# Mutating a minibinder against an Aneurinibacillus NlpC/P60 domain-containing protein

Target sequence: MKKNFKAVTASLLTAGILLGGMAAPMQAEAADISAKYGSTLNISNESRVIDNIINTGKGLIGKAKYRHAYVPGKYMDCSGFIYYIFKKNGININTLDDDKQVKLGSYVPKNQLKKGDLVFFSTKKNKWDITHVGIYIGSGKILHMANTKYNVTISSLNSSWYKKYYVTARRVVK

Starting minibinder, 79 residues: QEEVLSDEEYERRVREALENGDFEALLRTVKKARRDWDASGASELDTSSPEIKRYKRLVGIIAGRSEITEEQRERLYPE

A model of the two together, with the target as the first chain:
């Protein structure tokens, strides 16, 4: 029986042990670290990893297109974009479903947002029926796969639409 | 003429294709869901469309599968 799929697995080979702050030579990519539901994942060099996630997403401005699809880095919806930019940086968000992404990490009050927090919106009467997600990049702004007109872009949380439909925020890594 | 499938039947076919490593069955099922969406006339912007919701659920089931290559994803979701 011939398989039609190609298995691509990142195996955990050898993680360098960082004693005294010295970095070991990089081995083949280890398995991704999985985000948690209900709690924030502690990671080494959190600030740099978050900057890399955001830079990955900014690199898609003018390149990736909004679609109800998942072709990594090319065609994605809002939650697929979040999955992709974390996955590209070694963190498995576990799902492309925004109704599940909203349960990841720990709750963050709006006045305590920091770079890397996921921000969720809904235009539905049941606000927990999530319709949009972005990543907070500081200064009241989110980076997101917005829609078919703008694709990957940066938007202000202070504009009327984002203020009106804001639901919650989650901190996936710290 | 197109067979009428429930959302549950679509999802079952996708999961079965993935379990069996049968990309051609996966491709047929996703393309059928896309044709159902096209036939419904629903705009890509109509996120309440049952056909679009179904299609997005199938995309989500497939997206996390590391065994599906980028080339295969481009065949599943052509431009």

The site on the NlpC/P60 protein centered on a loop running from target R67 to Y75. Binder helix 3 initially lay against target H68, A69, Y70 and L96, while helix 4 met target R67, A69 through P72, and K74. All structures and effects described here were predicted, and none came from a binding experiment. Each design was made from the incumbent, the best design so far, and compared with it.

## E79D

The binder's last residue, E79, rested against target Y75 and hydrogen-bonded to it. Shortening it to aspartate left the ranking about level, so the starting design remained the incumbent. In a shifted pose, D79 formed a salt bridge with target R67, while binder Y77 lost contact with target V71. The gains and losses may have canceled.

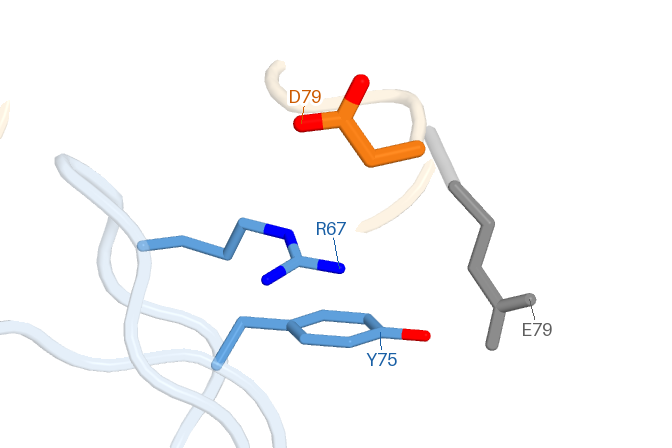
E79D beside target R67 and Y75, with the old side chain in gray, the new one in orange and target residues in blue. Only one of the repeated predictions is pictured each time, with dashes for its possible hydrogen bonds; the discussion ignores those that don't recur across predictions.

## L45N and E74I

Binder loop residue L45 grazed target T148, and E74 in helix 4 formed a salt bridge with target K74. Together, L45N and E74I were predicted to stabilize the complex, and this design became the incumbent. The pose shifted, leaving N45 just touching target T148 and I74 just touching target V71. These faint contacts did not explain the gain, and neither mutation could be credited alone.

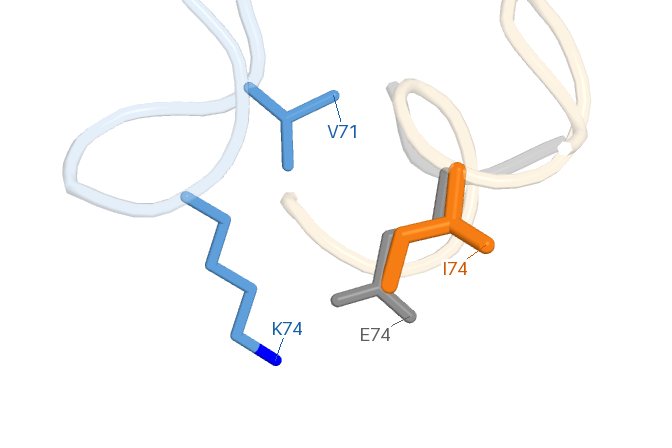
E74I with target V71 and K74.

## G60I and I74F

The next pair enlarged binder G60 in helix 3 and I74 in helix 4, which had only brushed target L96 and V71, respectively. The design ranked lower. I60 packed against target L96 and D97, and F74 against target V71 and K74. However, binder R57 came near the like-charged target K100, and binder Y77 lost a backbone hydrogen bond to target R67. Those costs may have outweighed the added packing.

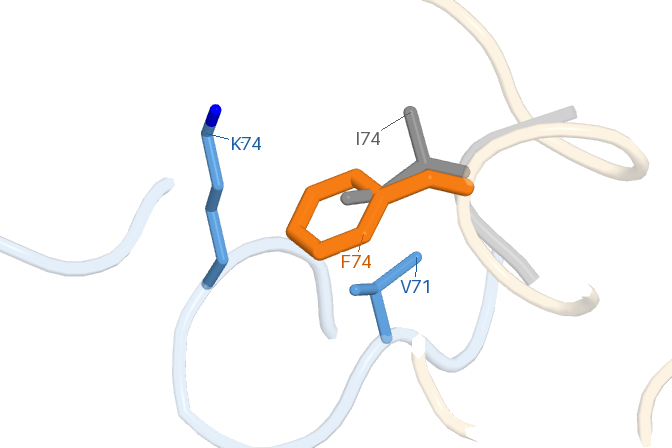
I74F with target V71 and K74.

## N45D and R73I

N45D put a negative charge where the binder skimmed target T148, and R73I replaced a helix 4 arginine that lay against target V71. The combination was computed to be strongly unfavorable. The binder could not be placed reliably, so there were no new contacts to interpret, and either mutation could have been responsible.

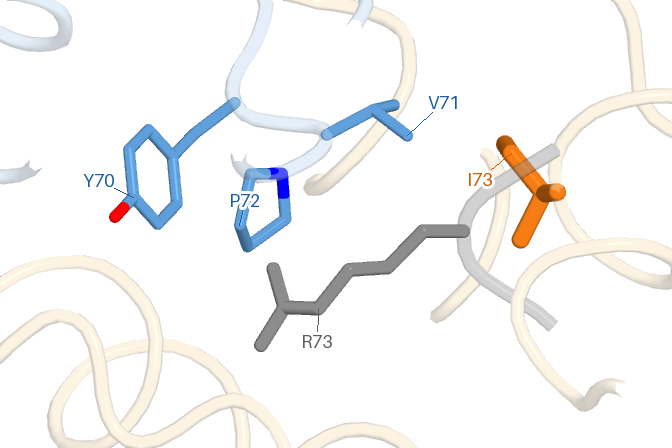
R73I with target Y70, V71 and P72.

## V59I and E70I

Binder V59 in helix 3 sat on target A69 and Y70, while E70 in helix 4 paired with target K74. With isoleucine at both positions, the design was roughly equal by the score, and the incumbent stayed. I59 kept the valine's contacts and added target H68, and I70 exchanged the salt bridge for contact with target P72. Extra nonpolar contact possibly offset the lost charge pair.

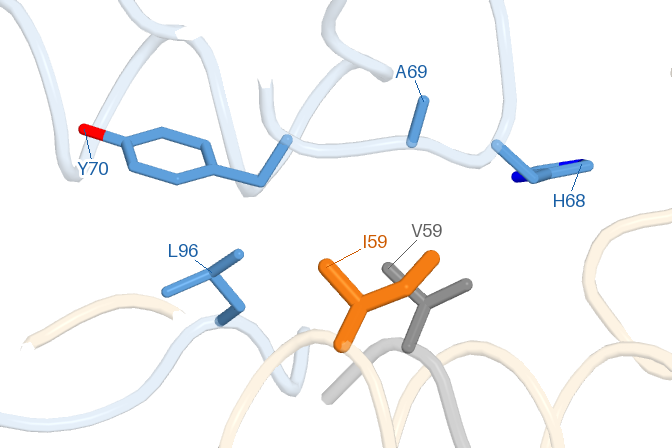
V59I with target H68, A69, Y70 and L96.

## P78Y

At the end of binder helix 4, P78 made a backbone hydrogen bond to target R67. Tyrosine here was expected to reduce affinity. Y78 lay against target R67 and Y75 in a shifted pose, and the backbone hydrogen bonds from binder positions 77 and 78 disappeared. The large, rigid ring may have fitted this surface poorly.

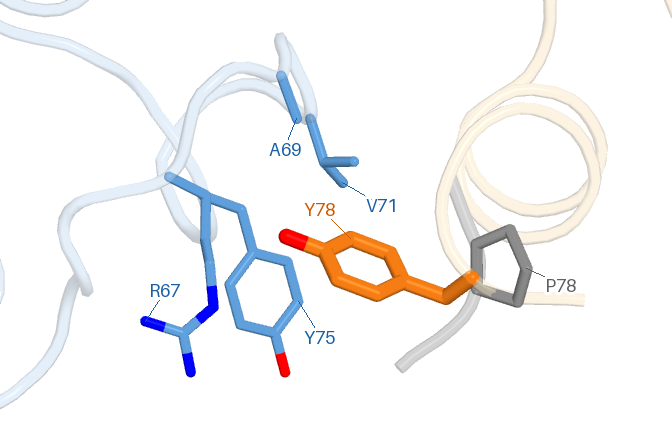
P78Y with target R67, A69, V71 and Y75, the old binder overlaid on the new pose.

## Y77L

Binder Y77 in helix 4 covered target A69, Y70 and V71 and made a backbone hydrogen bond to target R67. Its replacement by leucine was predicted to destabilize the complex. L77 touched target V71 and Y75 but gave up the other contacts, suggesting that a hydrophobic side chain needed the ring's reach or flat shape to cover A69 and Y70.

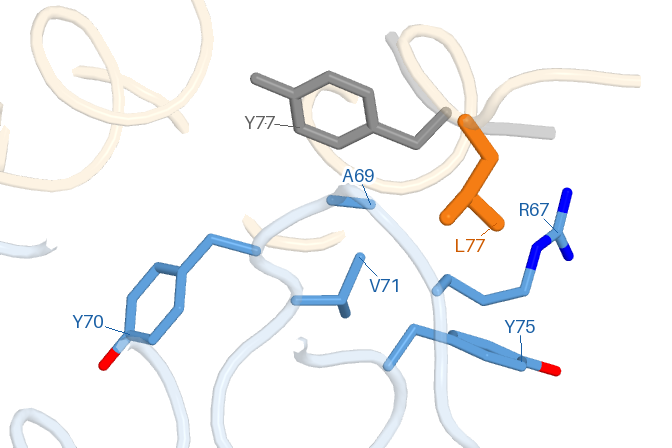
Y77L with target R67, A69, Y70, V71 and Y75.

## A63M

A63M lengthened a helix 3 side chain nestled against target Y70 and L96. The design ranked far lower. M63 retained both partners, but binder V59 lost target Y70 while binder R73 gained it. Methionine probably crowded a spot suited to a methyl group and disturbed the neighboring packing.

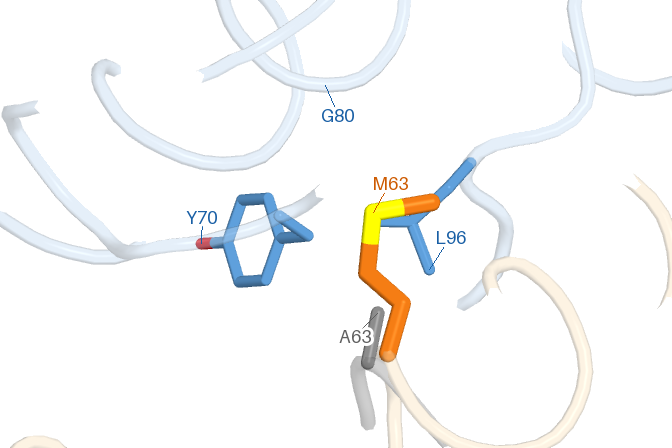
A63M with target Y70, G80 and L96.

## K56Y

Binder K56 in helix 3 leaned on target H68. Substituting tyrosine was expected to reduce affinity sharply. Y56 kept that contact and even added a hydrogen bond to the histidine, but the pose shifted and binder I52 came away from it. The ring's bulk, the loss of positive charge, or both may have been the cause.

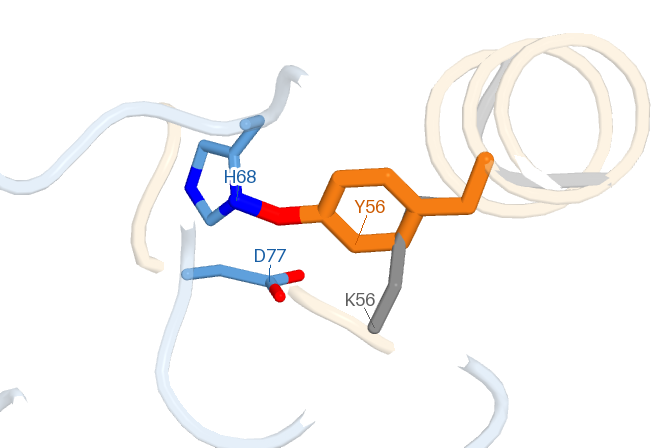
K56Y with target H68 and D77, the old binder overlaid on the new pose.

## V59N and P78D

Polar residues replaced binder V59, which lay on target A69 and Y70, and binder P78, whose backbone bonded to target R67. The result was inferior by the score. N59 only grazed target H68 and A69, and D78 scarcely reached target R67. Binder K56 left target H68 for a salt bridge with target D98, and binder S48 and E79 gained polar contacts with target K124 and R67, respectively. These apparently failed to make up for the lost packing and backbone bond.

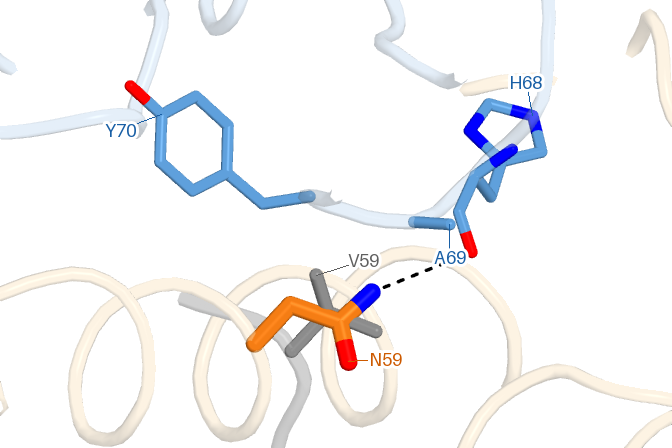
V59N with target H68, A69 and Y70.

## P78L

Binder P78, with its backbone hydrogen bond to target R67, was next changed to leucine. This was computed to be favorable, and P78L joined L45N and E74I in the incumbent. The pose shifted, L78 settled against target R67 and Y75, and binder Y77 lost its backbone bond. Tyrosine had produced much the same changes with the opposite outcome, so the contacts alone did not explain the gain. The smaller, more adaptable leucine may have fitted the same surface better.

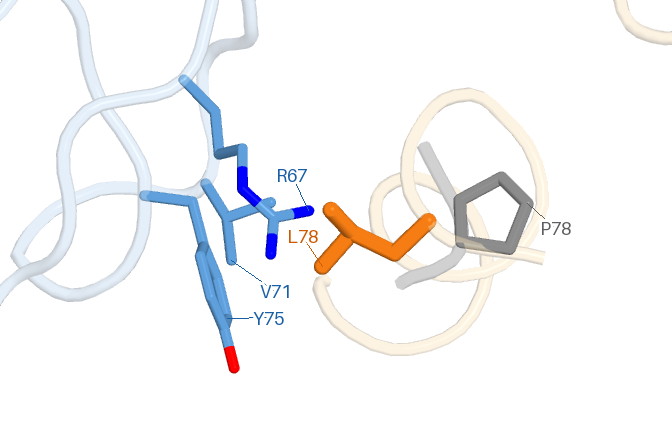
P78L with target R67, V71 and Y75, the old binder overlaid on the new pose.

## S43D

S43 lay in a binder loop and had no consistent contact with the target. With aspartate there, the design ranked higher and became the incumbent. D43 also lacked a steady partner, but binder K53 was no longer close to the like-charged target K124 and formed a salt bridge with target D99. The benefit was probably indirect, through loop conformation or local electrostatics.

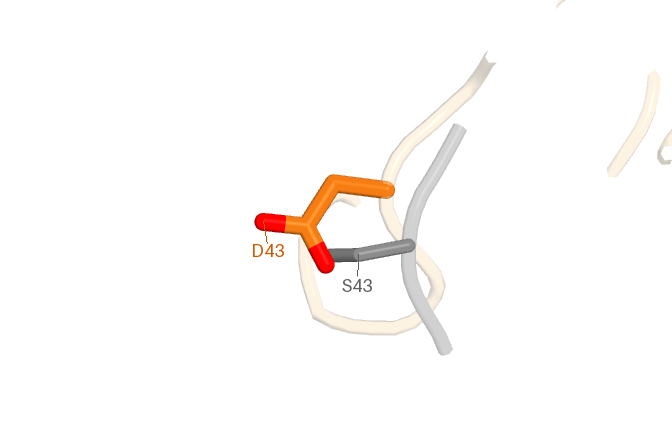
S43D, the old binder overlaid on the new pose, with no target residue near enough to draw.

## R57Y

Binder R57 in helix 3 made only glancing contact with target D97. R57Y was predicted to destabilize the complex. The tyrosine merely brushed target K100, so direct contacts explained little, although removing a positive charge near the acidic target residues D97 to D99 could have mattered.

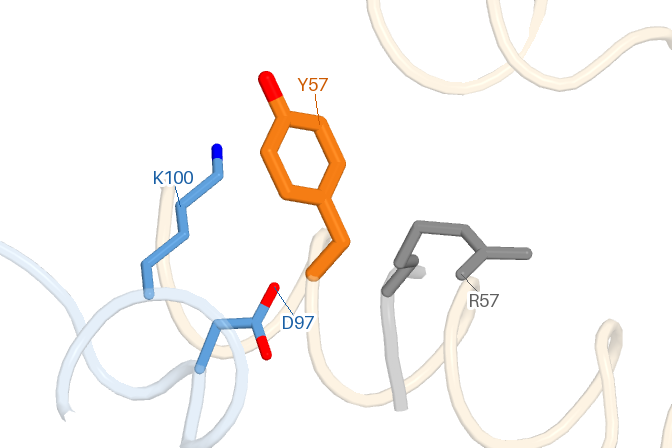
R57Y with target D97 and K100.

## Y55F and A63L

In helix 3, Y55F removed the hydroxyl from a ring that skimmed target H68, and A63L enlarged the alanine against target Y70 and L96. The pair was computed to be unfavorable. F55 packed against target H68, and L63 added target Y83 and T95. Binder N45 and V59 also gained contacts, but binder R73 lost target V71. Crowding at position 63 would agree with the A63M result, though a cost from Y55F could not be excluded.

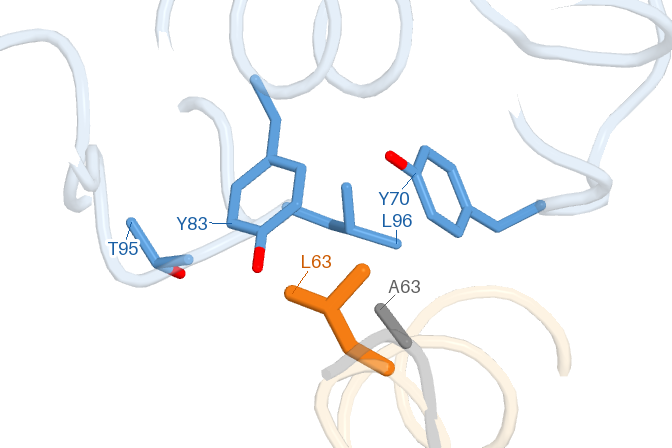
A63L with target Y70, Y83, T95 and L96.

## D46Q and A63M

Binder loop residue D46 formed a salt bridge with target K124, and binder A63 still sat against target Y70 and L96. Combining D46Q with A63M gave a design that ranked lower. Q46 found no lasting partner, and M63 left target L96 while touching target Y70, G80, Y83 and T95. Binder S48 lost target K124, and binder K53 and K56 lost their salt bridges to target D99 and D77, respectively. Both the missing charge and the added bulk plausibly contributed.

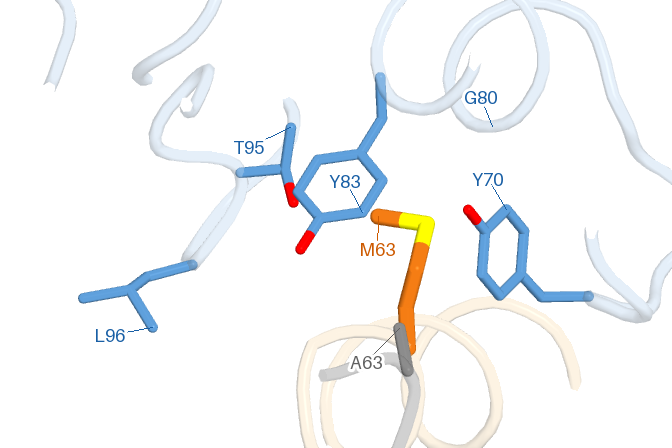
A63M with target Y70, G80, Y83, T95 and L96.

## Y77N

Y77N exchanged the binder ring lying on target A69 and Y70 for a small amide. The design was far inferior by the score. No reliable binding arrangement emerged, but the result, taken with Y77L, suggested that the tyrosine anchored helix 4 on the target loop.

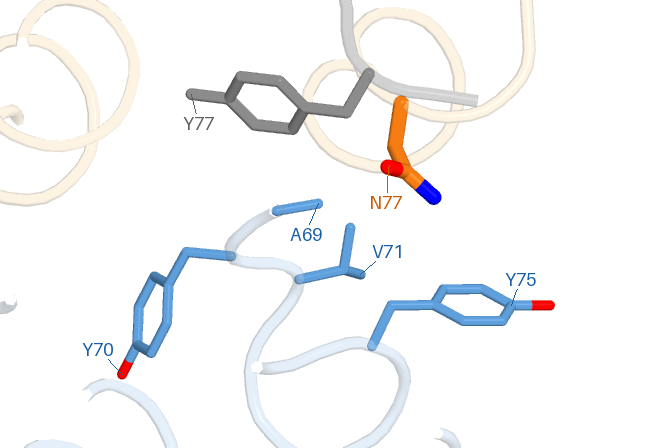
Y77N with target A69, Y70, V71 and Y75.

## K56E

In the incumbent, binder K56 formed a salt bridge with target D77. Reversing its charge was predicted to destabilize the complex severely. The binder adopted a different pose, in which E56 made only faint contact with target K74 and Y75. Repulsion from target D77 was a likely cause, and both replacements tried at this position had removed the positive charge.

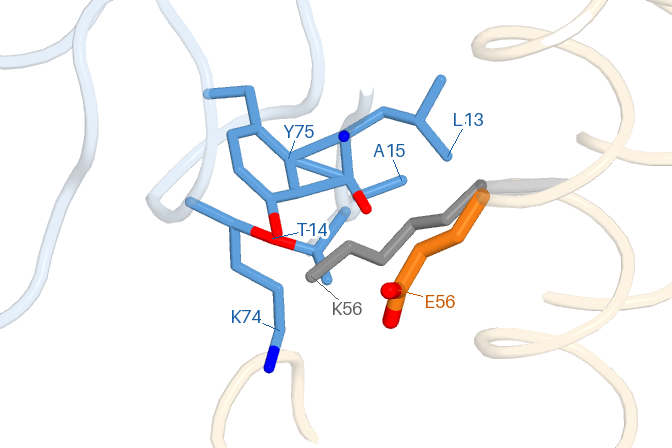
K56E with target L13, T14, A15, K74 and Y75, the old binder overlaid on the new pose.

## S43D, L45N, E74I and P78L together

The best design carried these four mutations. It ranked far higher than the starting design, and its interface was predicted with confidence.

Final sequence: QEEVLSDEEYERRVREALENGDFEALLRTVKKARRDWDASGADENDTSSPEIKRYKRLVGIIAGRSEITEEQRIRLYLE

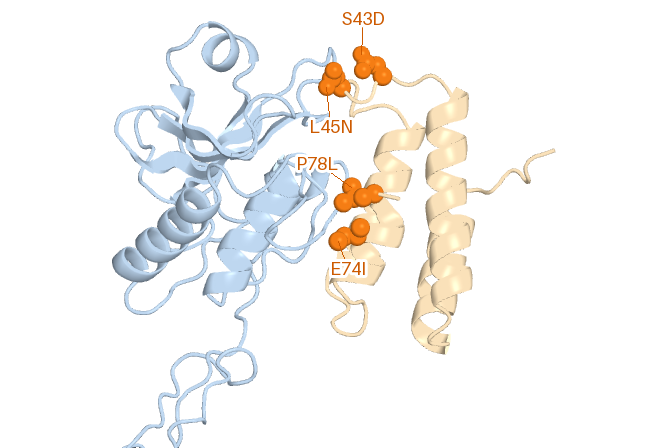
The final complex, with the target in pale blue, the binder in pale orange and side chains that differ from the start as orange spheres.

## What the target wanted from a binder

The predictions favored close nonpolar packing on the target loop. Binder V59 and Y77 covered target A69 and Y70, and binder A63 fitted against target Y70 and L96. The preferred side chains were a branched hydrophobe at 59, tyrosine at 77 and a small alanine at 63. Leucine was the best residue tried at binder position 78, against target R67 and Y75. Binder W37 and the E44 backbone met target H68, and binder R73 and I74 met target V71, with R73 also bonding to the target Y70 backbone, although none of these was tested alone.

Around that core, the predictions favored complementary charge, most clearly binder K56 opposite target D77. Binder K53 paired with target D99 and D129, binder D46 with target K124, and binder E70 with target K74. Aspartate at binder position 43 helped without a steady contact of its own.

The predictions argued against enlarging binder A63, shrinking Y77, removing the positive charge at 56 or 57, and placing tyrosine at 78. Extra contacts alone were a poor guide, since several bulkier designs touched more of the target and still ranked lower.